# Minibinder variants against an Oxalobacteraceae response regulatory domain

The target was a response regulatory domain-containing protein from Oxalobacteraceae.

Target sequence: MAESTQILLVEPEPMLRRTVAMTARSLGLSQVHEAASIEAARRMLRARAFHGAVIAVDCVGRGGERRYDLSLVDELRAGGAANGTIPIAIMAEQATAELLHELRDRRISRVILKPFRAKVLLETIEQFGAAGKPRPGLPQRPA

Starting binder: LSKRKMTIKEFILAKFMPPPVMKAVLAILSEEYPGITPEEAVKQLFSMSKKEKLEMAKKLRKAAKEMAKKGKPPQEVLEFADAVEEAA

In silico complex, binder last:
């Protein structure tokens, strides 16, 4: 049996978020830790180590326009602790000039776009697990 | 039913939906859309209005109750119903 990979999934859409977690548990591919918001994700990152993160970055601006929120990426990289160097995959519905500009100096392992990239998301989760060893005695706190 | 291309979120939902959940969704939607496929069902779930999602969550919970009466584990269907309601 493959050992569990600890993945942070930040996805506001509940149907997608919950089903990824349920299926990963049933298949033994990874343990997916769900965050429905940036704030929930921040708390989880402070509490434990992960092998990788998948972060949905689309948000709605003040005028209703599509925008990108990369604040969690920046906080993760600036933290420097157990999670500061983990691979990050970004999920976005479009690769706009704004997104590409915002990603230029950020260390992103993958940008997952468009429906034909669903296979890439699944493979990305598996690759995070294949790259890492299990983390005995996770840092920061007891279970 | 729409033949439009699936979005990335719809593809992911279709790929990750547990079989008991898909079976319940198809059973519910087949009453209105005979012969509905899993891909069509996923597109329908994302196309539903707030009111339709709340109604779908109720139907999923009813299906989960019937599963429990037959000795089948209802938990994944109940969890998905909660997710549909949250998405409404």
């Amino acid at each position: 049996m493959a050992e569990s990979t600890q993945i942070l999934l930040v996805e506001p859409e509940p149907m997608l978020r919950r089903t990824v977690a349920m299926t990963a548990r049933s298949l033994g591919l990874s343990q997916v830790h769900e965050a429905a918001s940036i704030e929930a994700a921040r708390r989880m990152l402070r509490a434990r180590a992960f092998h990788g993160a998948v972060i949905a970055v689309d948000c709605v601006g003040r005028g209703g326009e599509r925008r990108y929120d990369l604040s969690l990426v920046d906080e993760l990289r600036a933290g420097g602790a157990a999670n500061g160097t983990i691979p990050i995959a970004i999920m976005a519905e479009q690769a706009t000039a704004e997104l590409l500009h915002e990603l230029r100096d950020r260390r992103i392992s993958r940008v997952i776009l468009k429906p034909f990239r669903a296979k890439v998301l699944l493979e990305t989760i598996e690759q995070f697990g294949a790259a890492g060893k299990p983390r005995p005695g996770l840092p920061q706190r007891p279970a | 039913l729409s033949k439009r291309k699936m979005t990335i979120k719809e593809f992911i939902l279709a790929k990750f939906m547990p079989p008991p959940v898909m079976k319940a969704v198809l059973a519910i939607l087949s009453e209105e859309y005979p012969g509905i496929t899993p891909e069509e069902a996923v597109k329908q779930l994302f196309s539903m209005s707030k009111k339709e999602k709340l109604e779908m969550a109720k139907k999923l919970r009813k299906a989960a109750k019937e599963m429990a009466k037959k000795g089948k584990p209802p938990q994944e269907v109940l969890e998905f119903a909660d997710a549909v309601e949250e998405a409404a």

Binding was never measured, and every structure and effect described here is a computational prediction.

## The loop after helix 1

The first candidate changed binder Pro18 to Ile, at a loop position that rested against target Met22. It was expected to be a weaker binder than the starting design, which remained the template, the best design so far and the basis for the next edit. The candidate could not be placed reliably on the target. Proline restricts the backbone, so its removal may have loosened the loop.

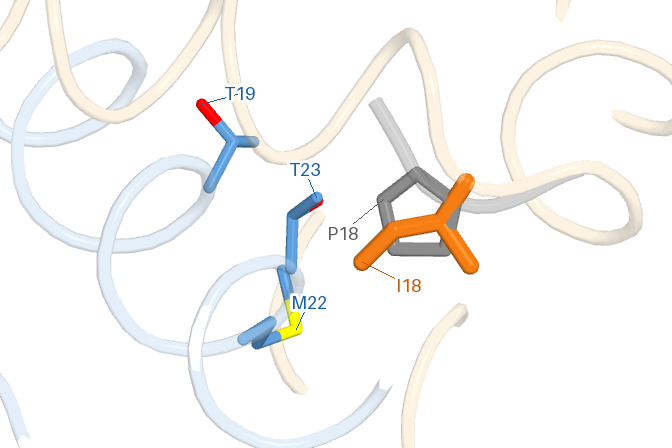
Binder Pro18 to Ile, overlaid on the earlier pose, with the old side chain in gray, the new one in orange and target Thr19, Met22 and Thr23 in blue. Throughout, dashed lines are the polar contacts of just the one model drawn; some don't hold up in repeat predictions, and the text doesn't count them.

## The start of helix 1

Binder Ile8, which lay against target Lys114, was changed to Pro. This candidate was expected to be a much stronger binder and became the template. Pro8 touched target Glu93 as well as Lys114. Further along the helix, binder Ile12 gained target Lys114 and Pro115, and binder Phe16 traded target Leu122 for Arg117, while binder Lys9 lost its salt bridge to target Glu11. Proline is often well suited to the first turn of a helix, and its compact ring probably let this one settle toward the target's Lys114 to Arg117 loop.

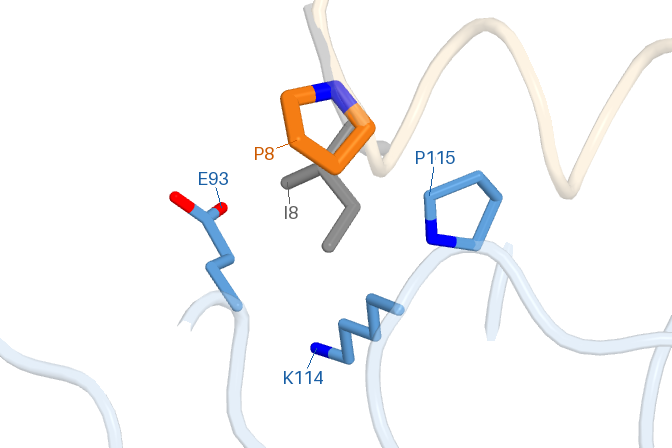
Binder Ile8 to Pro near target Glu93, Lys114 and Pro115, with the old binder overlaid on the new pose.

## Helices 3 and 4 beside target Met15

In helix 4, binder Lys53 only grazed target Met15 and was changed to Asp. The result was expected to be a weaker binder, so the template stood. Asp53 had no consistent target contact, and binder Lys9 and Ala87 lost target Leu16 and Met15, respectively. The effect may have been indirect, since aspartate reverses the charge and supports helices less well than lysine.

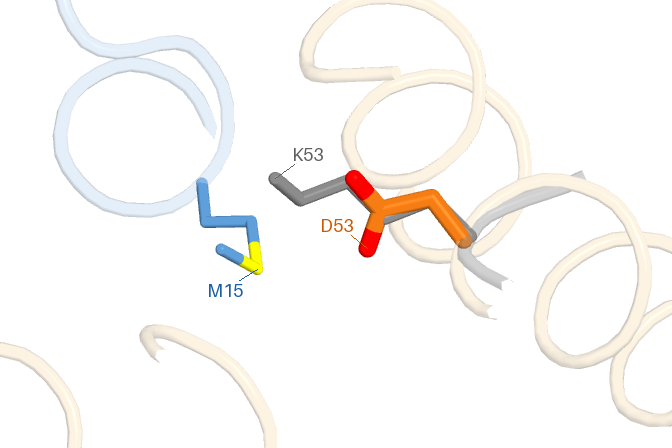
Binder Lys53 to Asp, shown with target Met15.

The next edit was Leu45 to Pro in binder helix 3, where the leucine had contacted target Met15. This candidate was expected to be a far weaker binder and was set aside. No dependable bound arrangement emerged. Beyond a helix's first turn, proline removes a backbone hydrogen bond, so it probably distorted helix 3 while also taking away leucine's hydrophobic bulk.

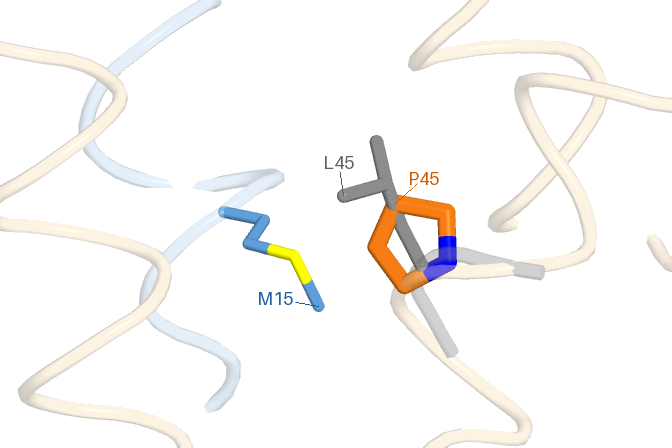
Binder Leu45 to Pro beside target Met15.

## Helix 1 along target Leu16, Glu93 and Pro115

Binder Lys9, then in contact with target Glu13 and Leu16, was changed to Tyr. Predicted binding was about the same, and the template kept Lys9. The tyrosine held those contacts and added packing and hydrogen bonds with target Glu93 and Lys114, but binder Pro8 lost Glu93. Exposed hydrogen bonds compete with water, which may explain why they brought no net gain.

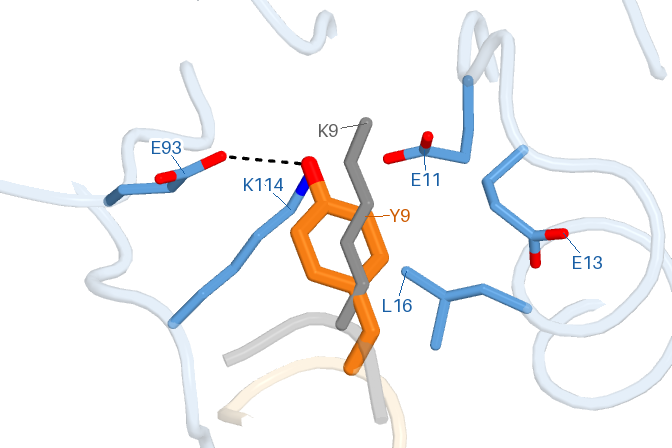
Binder Lys9 to Tyr among target Glu13, Leu16, Glu93 and Lys114.

Binder Ile12 sat against target Leu16, Lys114, Pro115 and Phe116. Changing it to Leu gave a candidate expected to be a stronger binder, and this became the template. Leu12 touched the same residues, while binder Lys15 gained target Pro115 and binder Phe16 gained target Leu121. Leucine branches farther from the backbone and favors helices more than isoleucine, so it likely fitted this largely hydrophobic patch more comfortably.

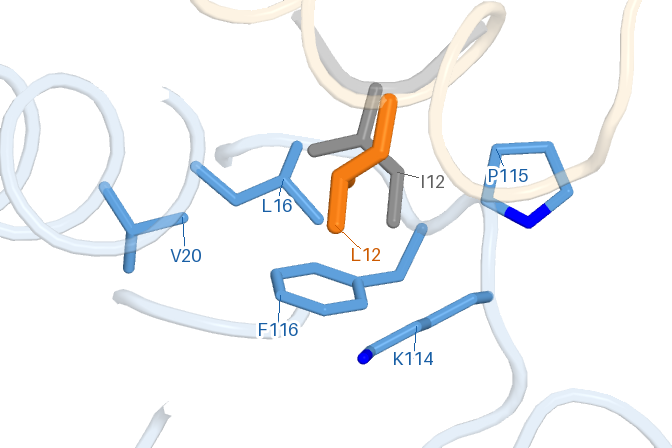
Binder Ile12 to Leu with target Leu16, Val20, Lys114, Pro115 and Phe116.

Binder Pro8, lying against target Glu93 and Lys114, was changed to Leu. A weaker binder was expected, and Pro8 stayed. Leu8 added target Ala92 and a backbone hydrogen bond with Glu93. Binder Met6 formed a backbone hydrogen bond with target Lys114, and binder Lys9 regained its salt bridge to target Glu11. However, binder Leu12 lost target Lys114, Pro115 and Phe116. Like the original isoleucine, leucine seemed to hold the middle of the helix away from that loop.

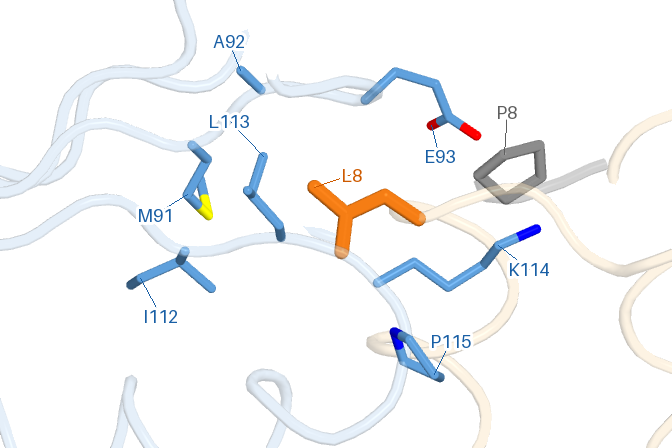
Binder Pro8 to Leu near target Ala92, Glu93, Lys114 and Pro115.

The edit Phe11 to Gln replaced a binder ring that leaned on target Pro115. The candidate was expected to be a stronger binder and was carried forward as the template. Gln11 still touched Pro115, so the contacts did not explain the gain. A polar, helix-friendly side chain may simply have suited a partly exposed position.

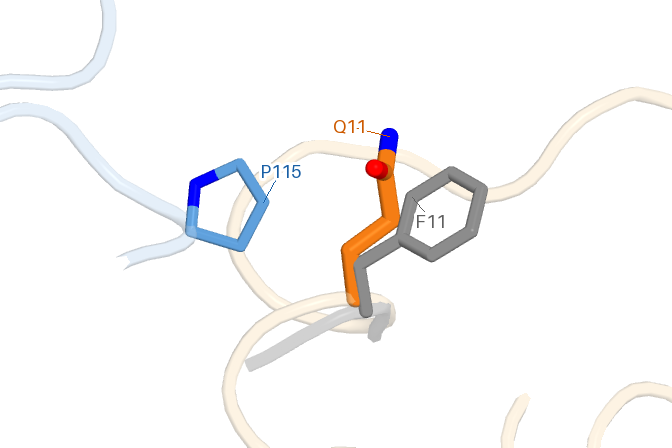
Binder Phe11 to Gln beside target Pro115.

On this template, binder Lys9 touched target Leu16 and Glu93, and Lys9 to Tyr was tried again. This time the candidate was expected to be a weaker binder, and it was dropped. Tyr9 kept those neighbors and added target Glu13, but lacked the hydrogen bonds seen earlier. Without them, the ring may not have made up for removing a positive charge near the target's glutamates.

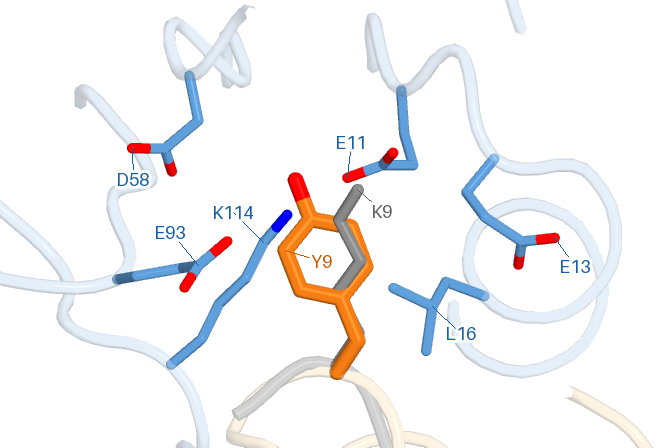
Binder Lys9 to Tyr with target Glu11, Glu13, Leu16, Asp58 and Glu93.

Binder Lys15, another neighbor of target Pro115, was changed to Phe. The prediction was for a weaker binder, leaving the template unchanged. Phe15 reached target Phe116 and Arg117 as well as Pro115, so lost contacts could not account for the result. As at position 11, an aromatic ring may have been less suitable than a flexible polar side chain.

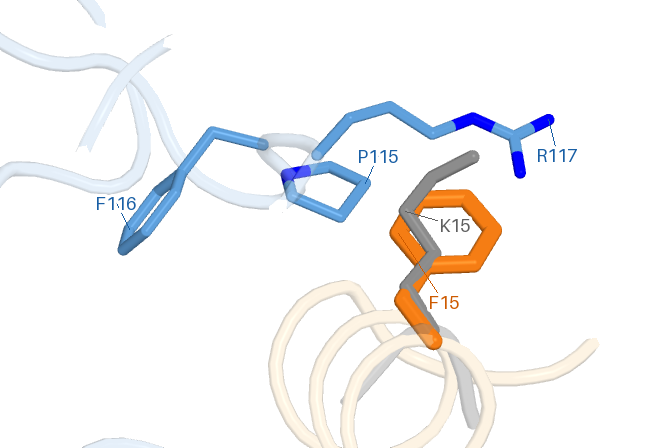
Binder Lys15 to Phe alongside target Pro115, Phe116 and Arg117.

## Helix 5 along target Pro14 to Met22

Binder Ala87 touched target Pro14 and Met15 and was changed to Ser. The candidate was expected to bind about as well as the template and was not adopted. Ser87 kept Pro14 but lost Met15, suggesting that this particular Met15 contact contributed little.

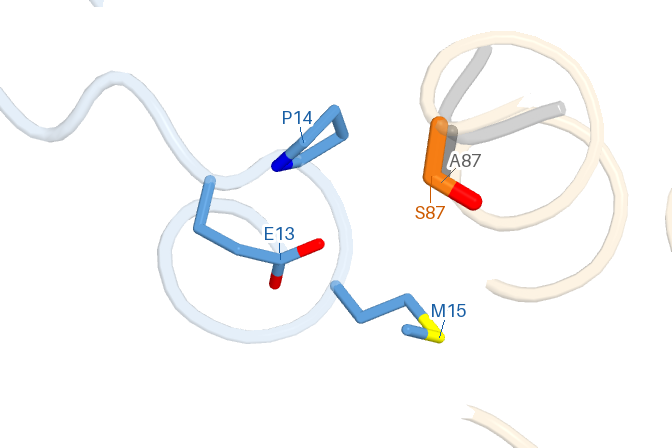
Binder Ala87 to Ser near target Glu13, Pro14 and Met15.

Earlier in the same helix, binder Glu76, which rested on target Met22, was changed to Val. Expected binding hardly moved, and Glu76 was retained. Val76 also touched Met22. The carbon portion of glutamate probably already supplied what packing this site offered.

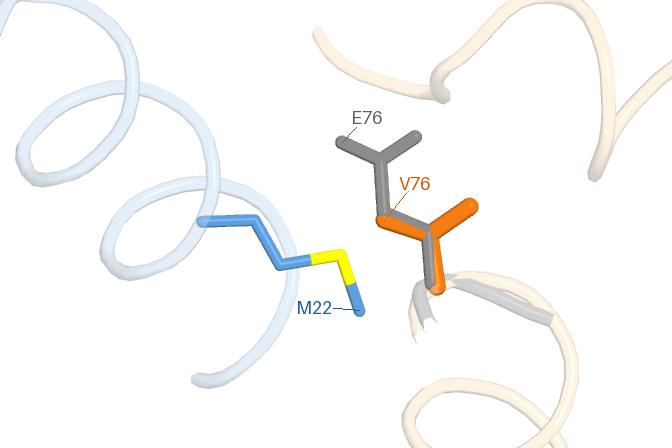
Binder Glu76 to Val beside target Met22.

## The two ends of helix 1

Binder Phe16 was changed to Tyr. The phenylalanine had nestled among target Thr19, Val20, Thr23, Phe116, Arg117, Ala118 and Leu121, with a backbone hydrogen bond to Thr23. The candidate was expected to be a weaker binder, so Phe16 stayed. Tyr16 hydrogen-bonded to the backbone of target Phe116, Arg117 and Ala118, but lost Thr19, Val20, Leu121 and the bond to Thr23. Binder Lys9 and Lys15 also lost target Glu93 and Pro115, respectively. Satisfying the hydroxyl probably drew the ring out of its hydrophobic seat.

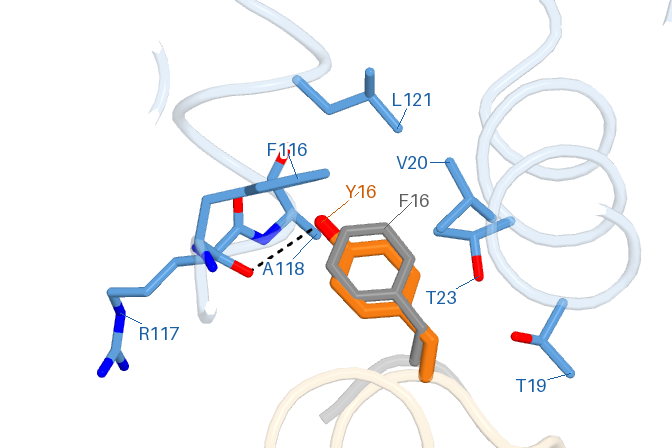
Binder Phe16 to Tyr among target Thr19, Val20, Thr23, Phe116, Arg117, Ala118 and Leu121.

Binder Pro8 to Leu was repeated with Gln11 present, the proline still touching target Glu93 and Lys114. Here a much weaker binder was expected, and the template held. Leu8 added target Met91, Ala92 and Phe116 and a backbone hydrogen bond with Glu93. Binder Lys9 paired with target Glu11 and binder Phe16 touched target Leu122, while binder Leu12 lost target Lys114 and Pro115. These shifts echoed the starting design, suggesting that a bulky residue at position 8 returned the helix to its earlier seating.

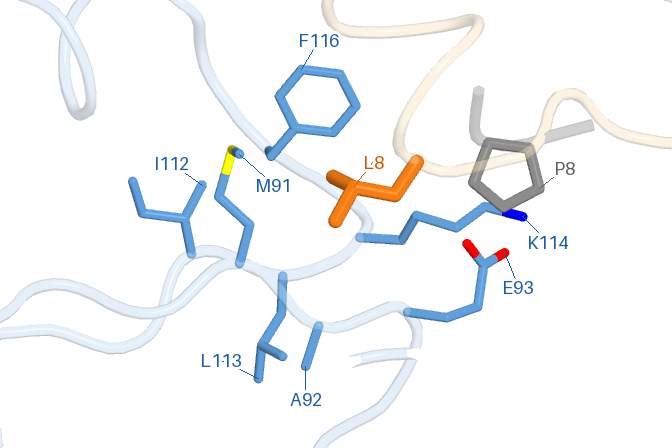
Binder Pro8 to Leu with target Met91, Ala92, Glu93, Lys114 and Phe116.

## Helix 5 beside target Arg17

Binder Glu86, which touched target Pro14 and formed a salt bridge with target Arg17, was changed to Tyr. The candidate was expected to be neither a stronger nor a weaker binder and was not kept. Tyr86 retained Pro14 and reached target Ala36, but the salt bridge disappeared and binder Ala83 lost Pro14. The new packing may have roughly offset those losses.

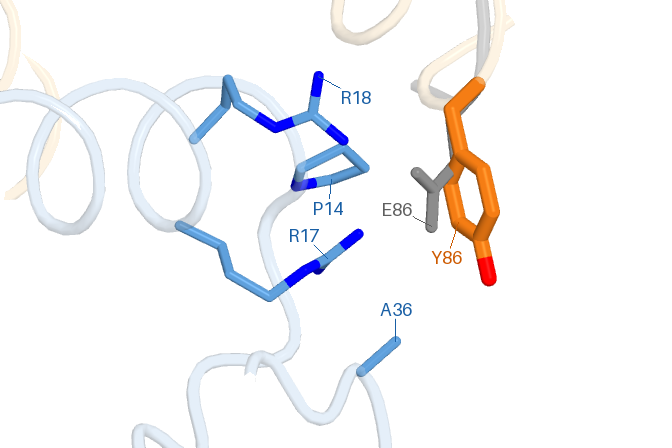
Binder Glu86 to Tyr near target Pro14, Arg17, Arg18 and Ala36.

Binder Glu86 to Gln removed the charge from that same partner of target Pro14 and Arg17. Predicted binding was again essentially level, and the template kept Glu86. Gln86 stayed on Pro14 and hydrogen-bonded to Arg17. Together with the tyrosine result, this suggested that the salt bridge was dispensable.

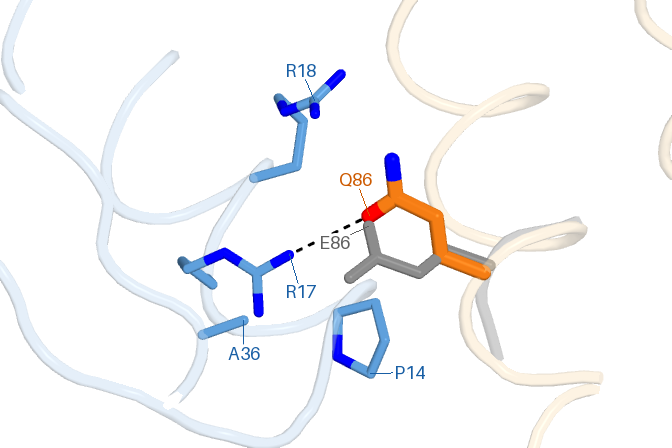
Binder Glu86 to Gln near target Pro14, Arg17, Arg18 and Ala36.

## The whole interface

The best design combined Ile8 to Pro, Ile12 to Leu and Phe11 to Gln. It was expected to be a much stronger binder than the start, and its interface was predicted with confidence.

Final binder: LSKRKMTPKEQLLAKFMPPPVMKAVLAILSEEYPGITPEEAVKQLFSMSKKEKLEMAKKLRKAAKEMAKKGKPPQEVLEFADAVEEAA

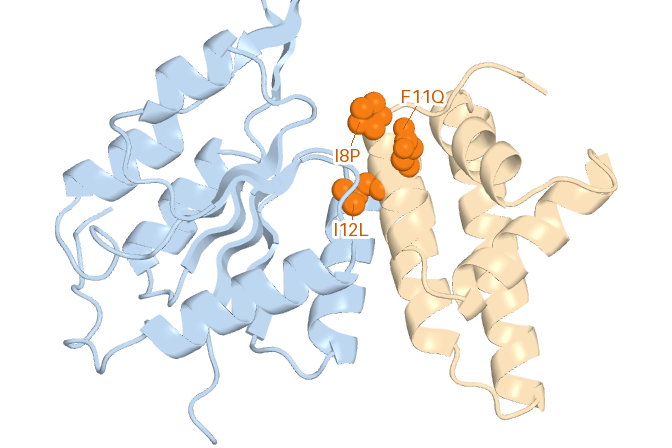
The final complex, with the target in pale blue, the binder in pale orange and the side chains that differ from the start as orange spheres.

The predictions favored a binder whose helix 1 lay closely against target Leu16 and the Lys114 to Arg117 loop. On the binder, that meant a compact proline at position 8, leucine at 12, and a phenylalanine at 16 reaching target Val20 and Leu121. The flanking positions did best with flexible polar residues: Gln11 and Lys15 outperformed phenylalanine, and tyrosine never improved on Lys9.

Binder Leu13, Phe46, Phe80, Ala83 and Val84 supplied a hydrophobic surface around target Met15, although no edit tested them. Binder positions 76, 86 and 87 tolerated the substitutions tried without benefiting from them.

The predictions favored keeping binder Pro18 and avoiding proline at 45, aspartate at 53, bulky aliphatic residues at 8 and tyrosine at 16. Extra contacts and hydrogen bonds did not improve predicted binding when binder Leu12 or Phe16 lost packing in exchange.